Student: The binder covers a largely hydrophobic patch of helix and loop, edged with acidic residues, on a response regulatory domain-containing protein from Alphaproteobacteria.

The target sequence is: MTELCRVLYVDDDPDLRSMAELALGTVGGLAVTLCADGAQAPMLARVSQAQMVLLDVVMPGLDGPGTLAALRADDFTASLPVLFVTAKDTDAERAELLALGAVGVITKPLDLMGMAAQVKAIWAGLPGE

The starting design, a 93-residue minibinder, is: EEIDIEKFSVKELVEEFKKAIKEGELDSLKLKLYEIYLSLRGKEFEVDEKFAEKLQKLMKNGKPTVEDLFEVVSDLLQFLREFRKREKKKKKQ

Predicted complex (target, then binder):
């Protein structure tokens, strides 16, 4: 299994993008590419060679589920693991996001101290094939 | 001298932390974090007792690690975000 090194973080909130980059990148040691607009996620994932996408659910324009669909429609990004990031933390809402094909769900507010370890642990648990 | 907390942002705290790591100015960051805390209290933004204990422990630490500082920084980032939301609601009224 290849080690996780590169992630794309998609969120329209500039504060959350800055906080995520700090936790995942500066402290967590990952190469983080930030994306404010879900429509740009397939292109940015390709250019950055992202291995995993963290994806906010509620965004103006193309939302999280729409962005996931766009990733799946692009041959180069179709197989990328996606983690949703959501303020909605009920079991039903989590189940809905997983049913869309996400490999996990991260709940807001972001756990800046634990977030990198959580993401790396999810990555390590993914099937190698 | 007091920080103008109404103009201080999440992005600014993130950049201050990154700068402190790069330049090795961890003690200066400690003082900045304390100033931010006092400024939030001056605007009647209440933080919990666990944070206050965490900050006091940090201020007594003569050789803080990056992790020690990040623990306080991560709490303050959340507080700044909530403070900004509160201030935006006030301006809409």
């Amino acid at each position: 299994m290849t080690e996780l090194c590169r992630v794309l973080y998609v969120d329209d909130d500039p504060d959350l993008r800055s906080m995520a980059e700090l936790a995942l990148g500066t402290v967590g040691g990952l190469a983080v590419t930030l994306c404010a607009d879900g429509a740009q996620a397939p292109m940015l994932a390709r250019v950055s060679q992202a291995q995993m996408v963290l994806l906010d659910v509620v965004m103006p324009g193309l939302d999280g589920p729409g962005t996931l669909a766009a990733l799946r429609a692009d041959d180069f990004t179709a197989s990328l693991p996606v983690l949703f990031v959501t303020a909605k933390d009920t079991d039903a809402e989590r189940a809905e996001l997983l049913a869309l094909g996400a490999v996990g769900v991260i709940t807001k507010p972001l756990d800046l101290m634990g977030m990198a370890a959580q993401v790396k642990a999810i990555w390590a648990g993914l099937p190698g094939e | 001298e007091e920080i103008d907390i109404e103009k201080f942002s999440v992005k600014e705290l993130v950049e201050e932390f990154k700068k402190a790591i790069k330049e090795g100015e961890l003690d200066s960051l400690k003082l900045k974090l304390y100033e931010i805390y006092l400024s939030l209290r001056g605007k009647e933004f209440e933080v919990d007792e666990k944070f206050a204990e965490k900050l006091q422990k940090l201020m007594k630490n003569g050789k803080p690690t990056v992790e020690d500082l990040f623990e306080v920084v991560s709490d303050l980032l959340q507080f700044l975000r909530e403070f900004r939301k509160r201030e935006k609601k006030k301006k809409k009224q």

How do they meet?

Tutor: Binder helices 1 and 4 lie against the target's helical surface around M19 and L22, and helix 4 also reaches the target loop carrying L112 and M113. Every structure and outcome here is a computer prediction, not a measurement. Each round mutates the incumbent, the best design so far, and is judged against it.

Student: Round 1 makes F70Y and Q78R in helix 4. Binder F70 nestles among target L22, A23, V27, L112 and M113, while Q78 touches target M19 and hydrogen-bonds to the L110 backbone. Does the binder become less sticky?

Tutor: No, it is predicted to be about equally sticky, so the incumbent stays. Y70 trades target A23 for a hydrogen bond to the L112 backbone, R78 has no lasting contact, and binder R81 gains a salt bridge to target D15. Gains may offset losses.

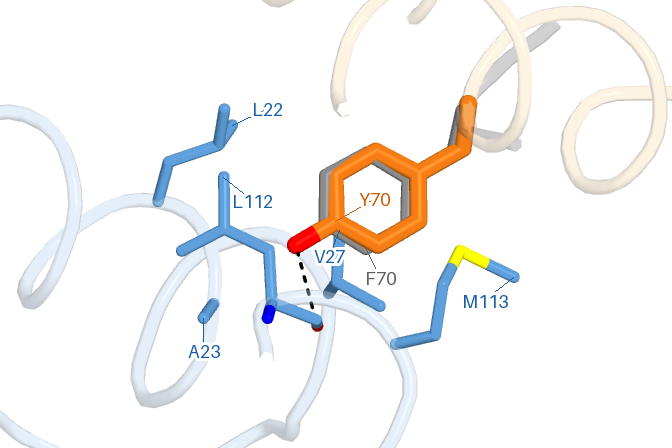
F70Y beside target L22, A23, V27, L112 and M113, with the old side chain gray, the new one orange and target residues blue. The close-ups each come from a single predicted structure, whose polar contacts are dashed; the text counts only contacts that most of the models share.

Student: Round 2 pairs F70V with R81I. Binder R81, in helix 4, forms a salt bridge with target D13 and rests on L16 and M19. Is it true that binding would be unaffected?

Tutor: No, predicted binding drops sharply, and no reliable arrangement of the complex emerges. Shrinking the ring or removing the charge could each be responsible.

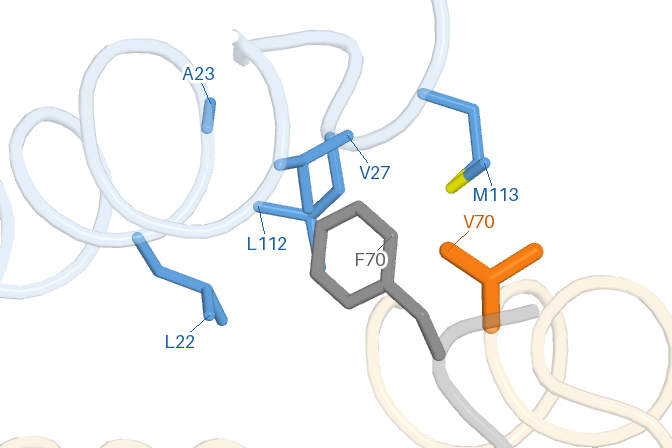
F70V with target L22, A23, V27, L112 and M113.

Student: Round 3 brings V14R and E71F. V14, in helix 1, touches target S18 and L22; E71, in helix 4, touches target M113. Is binding preserved, improved or reduced?

Tutor: Greatly reduced, in the prediction, with the binder's placement uncertain. Arginine may be too bulky for valine's space, though E71F could contribute.

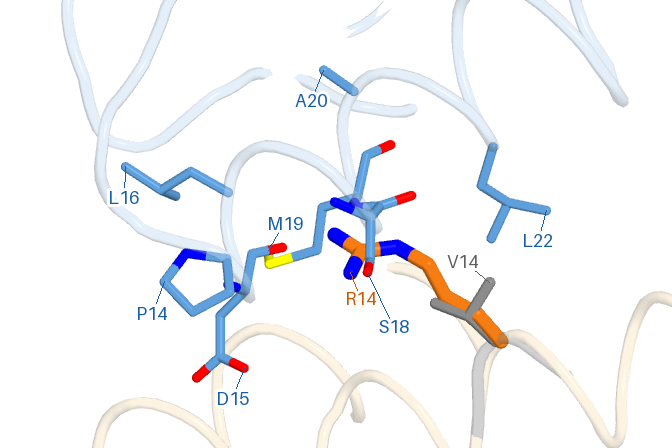
V14R laid onto the earlier design's pose, near target D15, S18, M19 and L22.

Student: Round 4 tries K11Q and S74A. K11, in helix 1, grazes target S18; S74, in helix 4, sits against target L112 and M113. Say what this does to the interaction.

Tutor: It tightens the modelled interaction, and both mutations enter the incumbent. A74 keeps serine's contacts, and Q11 brushes target P14, D15 and S18. Binder F17 now reaches target V27, and R81 pairs with target D15. Alanine plausibly suits these greasy neighbors better than a hydroxyl does, but neither mutation is tested alone.

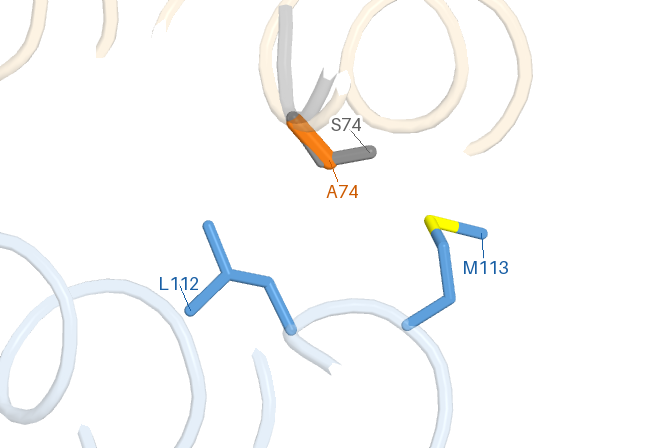
S74A with target L112 and M113.

Student: Round 5 makes Q11F and R81G, replacing that lightly touching glutamine and the arginine that bridges target D13 and D15. True or false: this would favor binding.

Tutor: False; it is expected to disfavor binding strongly, and no dependable pose appears. Glycine gives up both salt bridges and may weaken the helix, while F11's part is unclear.

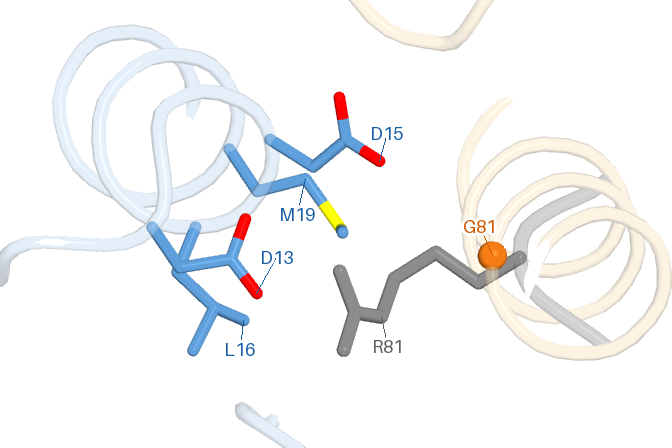
R81G with target D13, D15, L16 and M19.

Student: Round 6 repeats F70Y and Q78R on the new incumbent, where F70 still occupies its hydrophobic patch and Q78 bonds to target L110. Does the binder become less sticky?

Tutor: Yes, the prediction is less sticky. Y70 again swaps target A23 for the L112 backbone, and R78 disengages. This time binder F17 loses target V27, and the D15 salt bridge already exists, so perhaps less is gained in return.

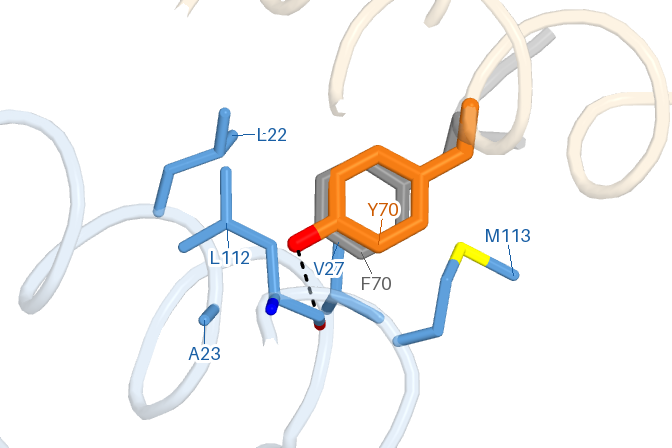
F70Y with target L22, A23, V27, L112 and M113.

Student: Round 7 combines F70E and A74L, at two positions touching target L112 and M113. Would that leave binding unaffected?

Tutor: No, computed binding falls steeply, leaving no trustworthy pose. Burying a charge among hydrophobic residues is probably costly, and leucine may crowd the loop.

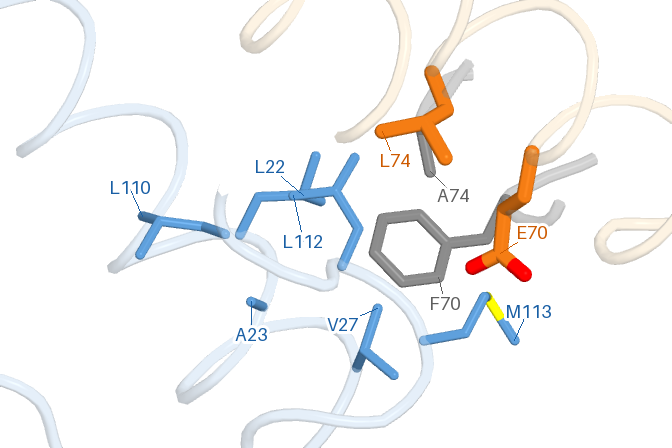
F70E and A74L with target L22, A23, V27, L110, L112 and M113.

Student: Round 8 makes K18Y and R81F. K18, in helix 1, pairs with target E21 and lies across L22 and T26; R81 holds the two target aspartates. Is binding preserved, improved or reduced?

Tutor: Predicted binding is much reduced. Y18 keeps the packing and hydrogen-bonds to target T26, and F81 keeps arginine's neighbors, but the salt bridges vanish and packing elsewhere thins. Contact alone apparently cannot replace charge pairing.

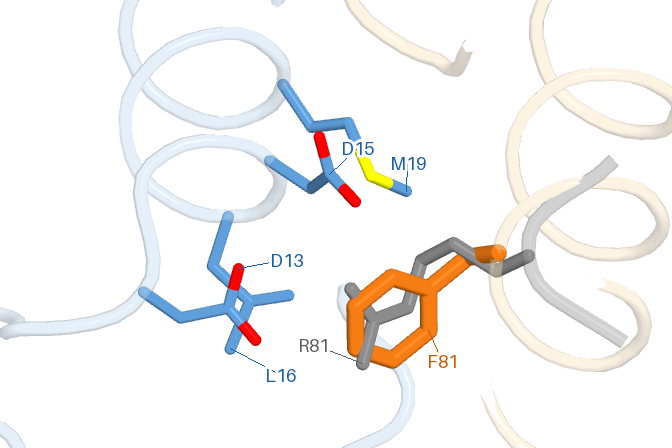
R81F with target D13, D15, L16 and M19.

Student: Round 9 tries L77I and Q78M. L77, in helix 4, leans on target M19 and L112, and Q78 bonds to target L110. What does this do to the interaction?

Tutor: It loosens the modelled interaction considerably. I77 retains only target M19, and M78 merely skims target M19 and P109. The lost backbone hydrogen bond may matter, as may isoleucine's branching, which suits helices less well.

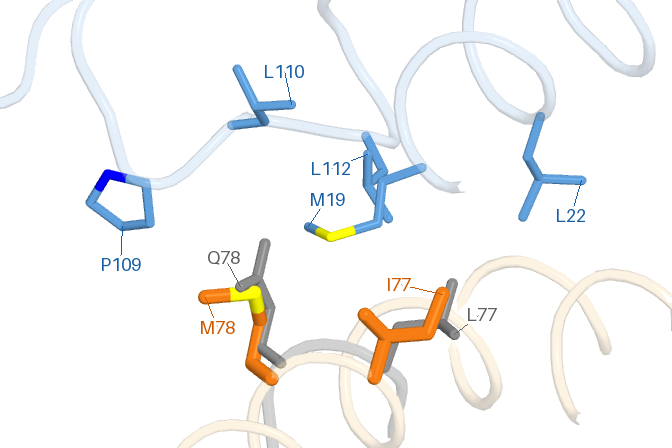
L77I and Q78M with target M19, L22, P109, L110 and L112.

Student: Round 10 brings I21L and E71L. I21, in helix 1, grazes target T26, and E71 touches target M113. True or false: this would favor binding.

Tutor: False; it is predicted to disfavor binding. Both leucines keep those contacts, so the local picture explains little. Elsewhere, binder F17 loses target V27 and F70 loses target A23, suggesting a shifted fit.

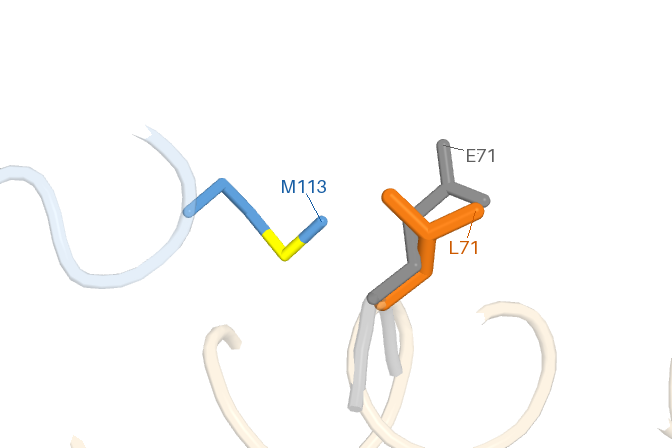
E71L with target M113.

Student: Round 11 makes F70L and A74E, changing the ring that spans the target's helix and loop, and the alanine against that loop. Does the binder become less sticky?

Tutor: Yes, less sticky as modelled. L70 reaches only target L112 and M113. E74 hydrogen-bonds to the target's L112 backbone but sits near its negative D111. Shorter reach and repulsion are both plausible costs.

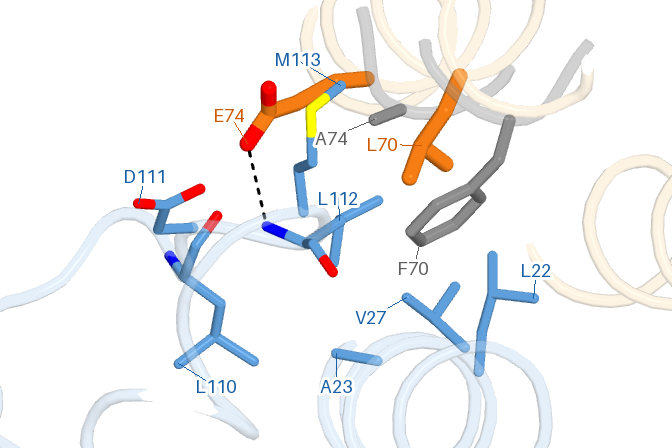
F70L and A74E near target L22, V27, D111, L112 and M113.

Student: Round 12 changes the same two residues with F70R and A74E. Is it true that binding would be unaffected?

Tutor: No, predicted binding drops a long way. R70 contacts only target M113, and E74 again sits near target D111. Both form backbone hydrogen bonds, which seem poor compensation for the lost hydrophobic packing.

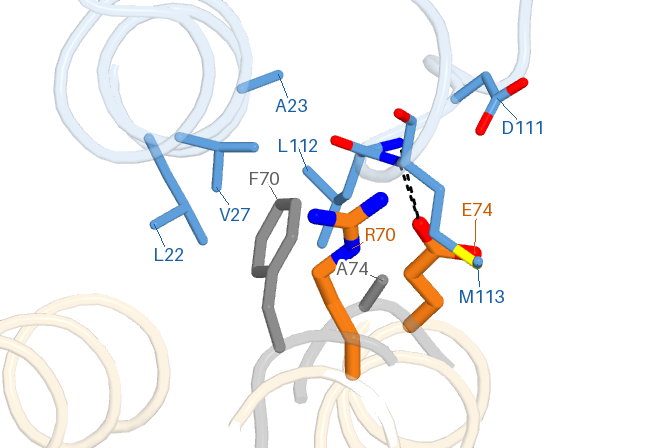
F70R and A74E near target L22, V27, D111, L112 and M113.

Student: Round 13 pairs A74R with L77I. A74 touches target L112 and M113, and L77 touches target M19 and L112. Is binding preserved, improved or reduced?

Tutor: Severely reduced, by the prediction, without a credible bound arrangement. Arginine may not fit against the loop, though L77I also features in round 9's decline.

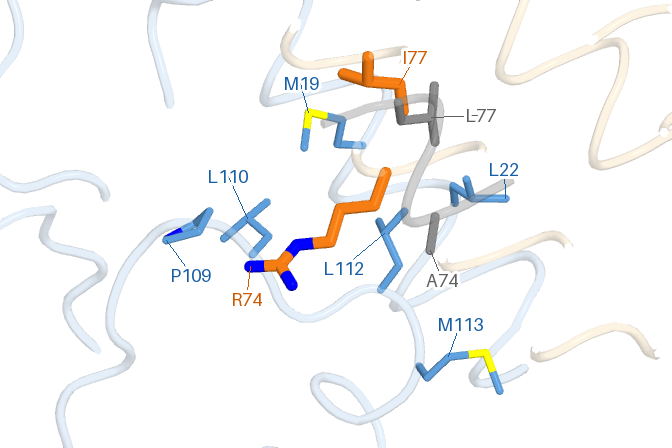
L77I and A74R near target M19, L110, L112 and M113.

Student: Round 14 tries V14A and Q78Y. V14 touches target S18 and L22, and Q78 bonds to the target's L110 backbone. Say what happens to the interaction.

Tutor: The predicted interaction tightens, and both mutations join the incumbent. Y78 keeps the backbone bond while lying against target M19, P109 and L112. A14 retains target L22, and binder Q11 now hydrogen-bonds to target D15 and the P14 backbone. Binder A74 loses target M113, and L77 loses target L112. Tyrosine's added packing may help, or alanine may let helix 1 settle closer; their effects cannot be separated.

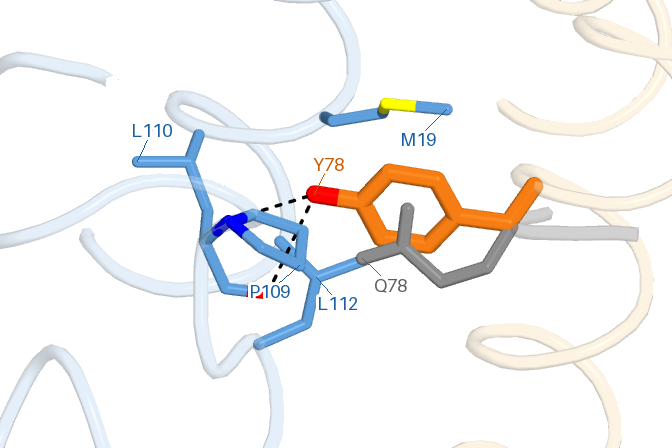
Q78Y with target M19, P109, L110 and L112.

Student: Round 15 makes E71W and L77Q, where the old residues touch target M113 and M19 respectively. True or false: this would favor binding.

Tutor: False; computed binding weakens. W71 keeps target M113, and Q77 touches target M19 and L112, but binder Q11 loses its hydrogen bonds and Y78 loses target M19. A polar amide may suit this hydrophobic spot poorly, though tryptophan could share the blame.

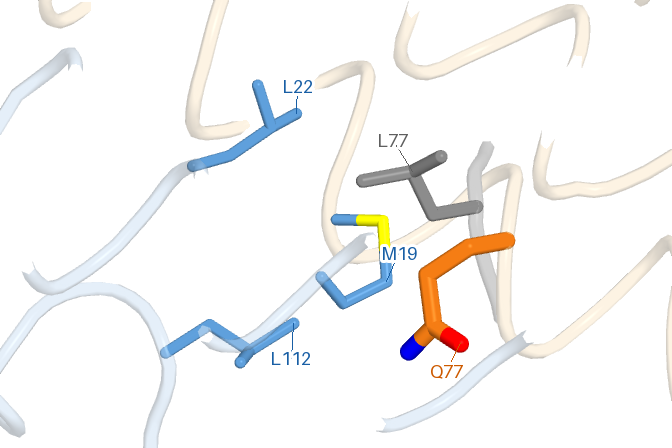
L77Q with target M19, L22 and L112.

Student: Round 16 brings I21V in helix 1 and K92A in helix 4. Neither old residue has a consistent target contact now. Does the binder become less sticky?

Tutor: No, it is modelled as about equally sticky, and the incumbent stays. V21 meets target T26, A92 remains uninvolved, and binder R81 loses target M19, possibly an even trade.

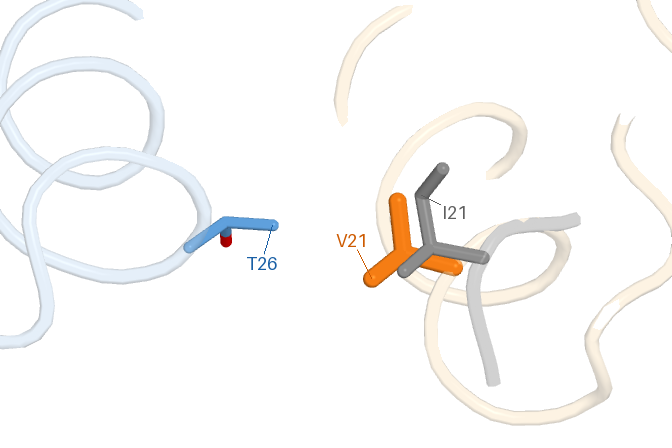
I21V with target T26.

Student: Round 17 tries K7R in a loop and K90A in helix 4, both without steady target contacts. Would binding be unaffected?

Tutor: Yes, predicted binding is essentially unaffected, probably because neither replacement engages the target. The incumbent stays.

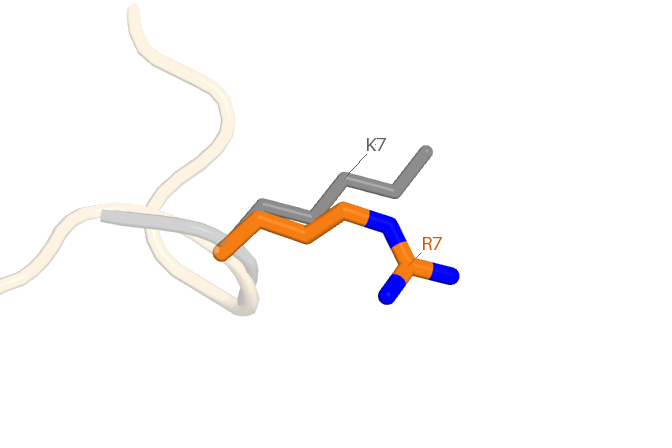
K7R, with no target residue close enough to be drawn.

Student: Which design comes out best overall?

Tutor: The round 14 design, carrying K11Q, V14A, S74A and Q78Y. It is predicted to bind far better than the start, with a confidently modelled interface.

Its sequence is: EEIDIEKFSVQELAEEFKKAIKEGELDSLKLKLYEIYLSLRGKEFEVDEKFAEKLQKLMKNGKPTVEDLFEVVADLLYFLREFRKREKKKKKQ

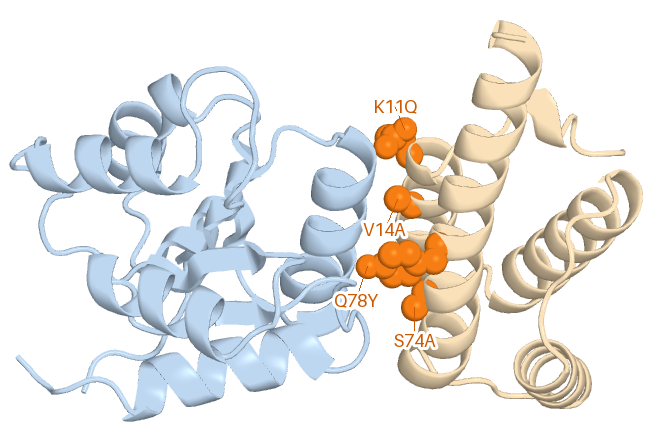
The final complex, with the target pale blue, the binder pale orange and side chains that differ from the start as orange spheres.

Student: What does this target want from a binder?

Tutor: The predictions favor a hydrophobic center with positive charges at its edge. On helix 4, they favor phenylalanine at 70 to span the target's helix and loop, a small alanine at 74 against target L112, and leucine at 77 on target M19. Tyrosine at 78 combines packing with a bond to the target's L110 backbone, and arginine at 81 meets target D13 and D15.

On helix 1, they favor a hydrogen-bonding glutamine at 11, a small residue at 14, and lysine at 18 facing target E21. Binder V10 and F17 add packing but are never varied.

They disfavor charged or smaller residues at 70, bulk or charge at 14 and 74, and giving up the salt bridges. Hydrophobic replacements at 71 show no benefit. Because the mutations all come in pairs, each single-position preference remains an inference.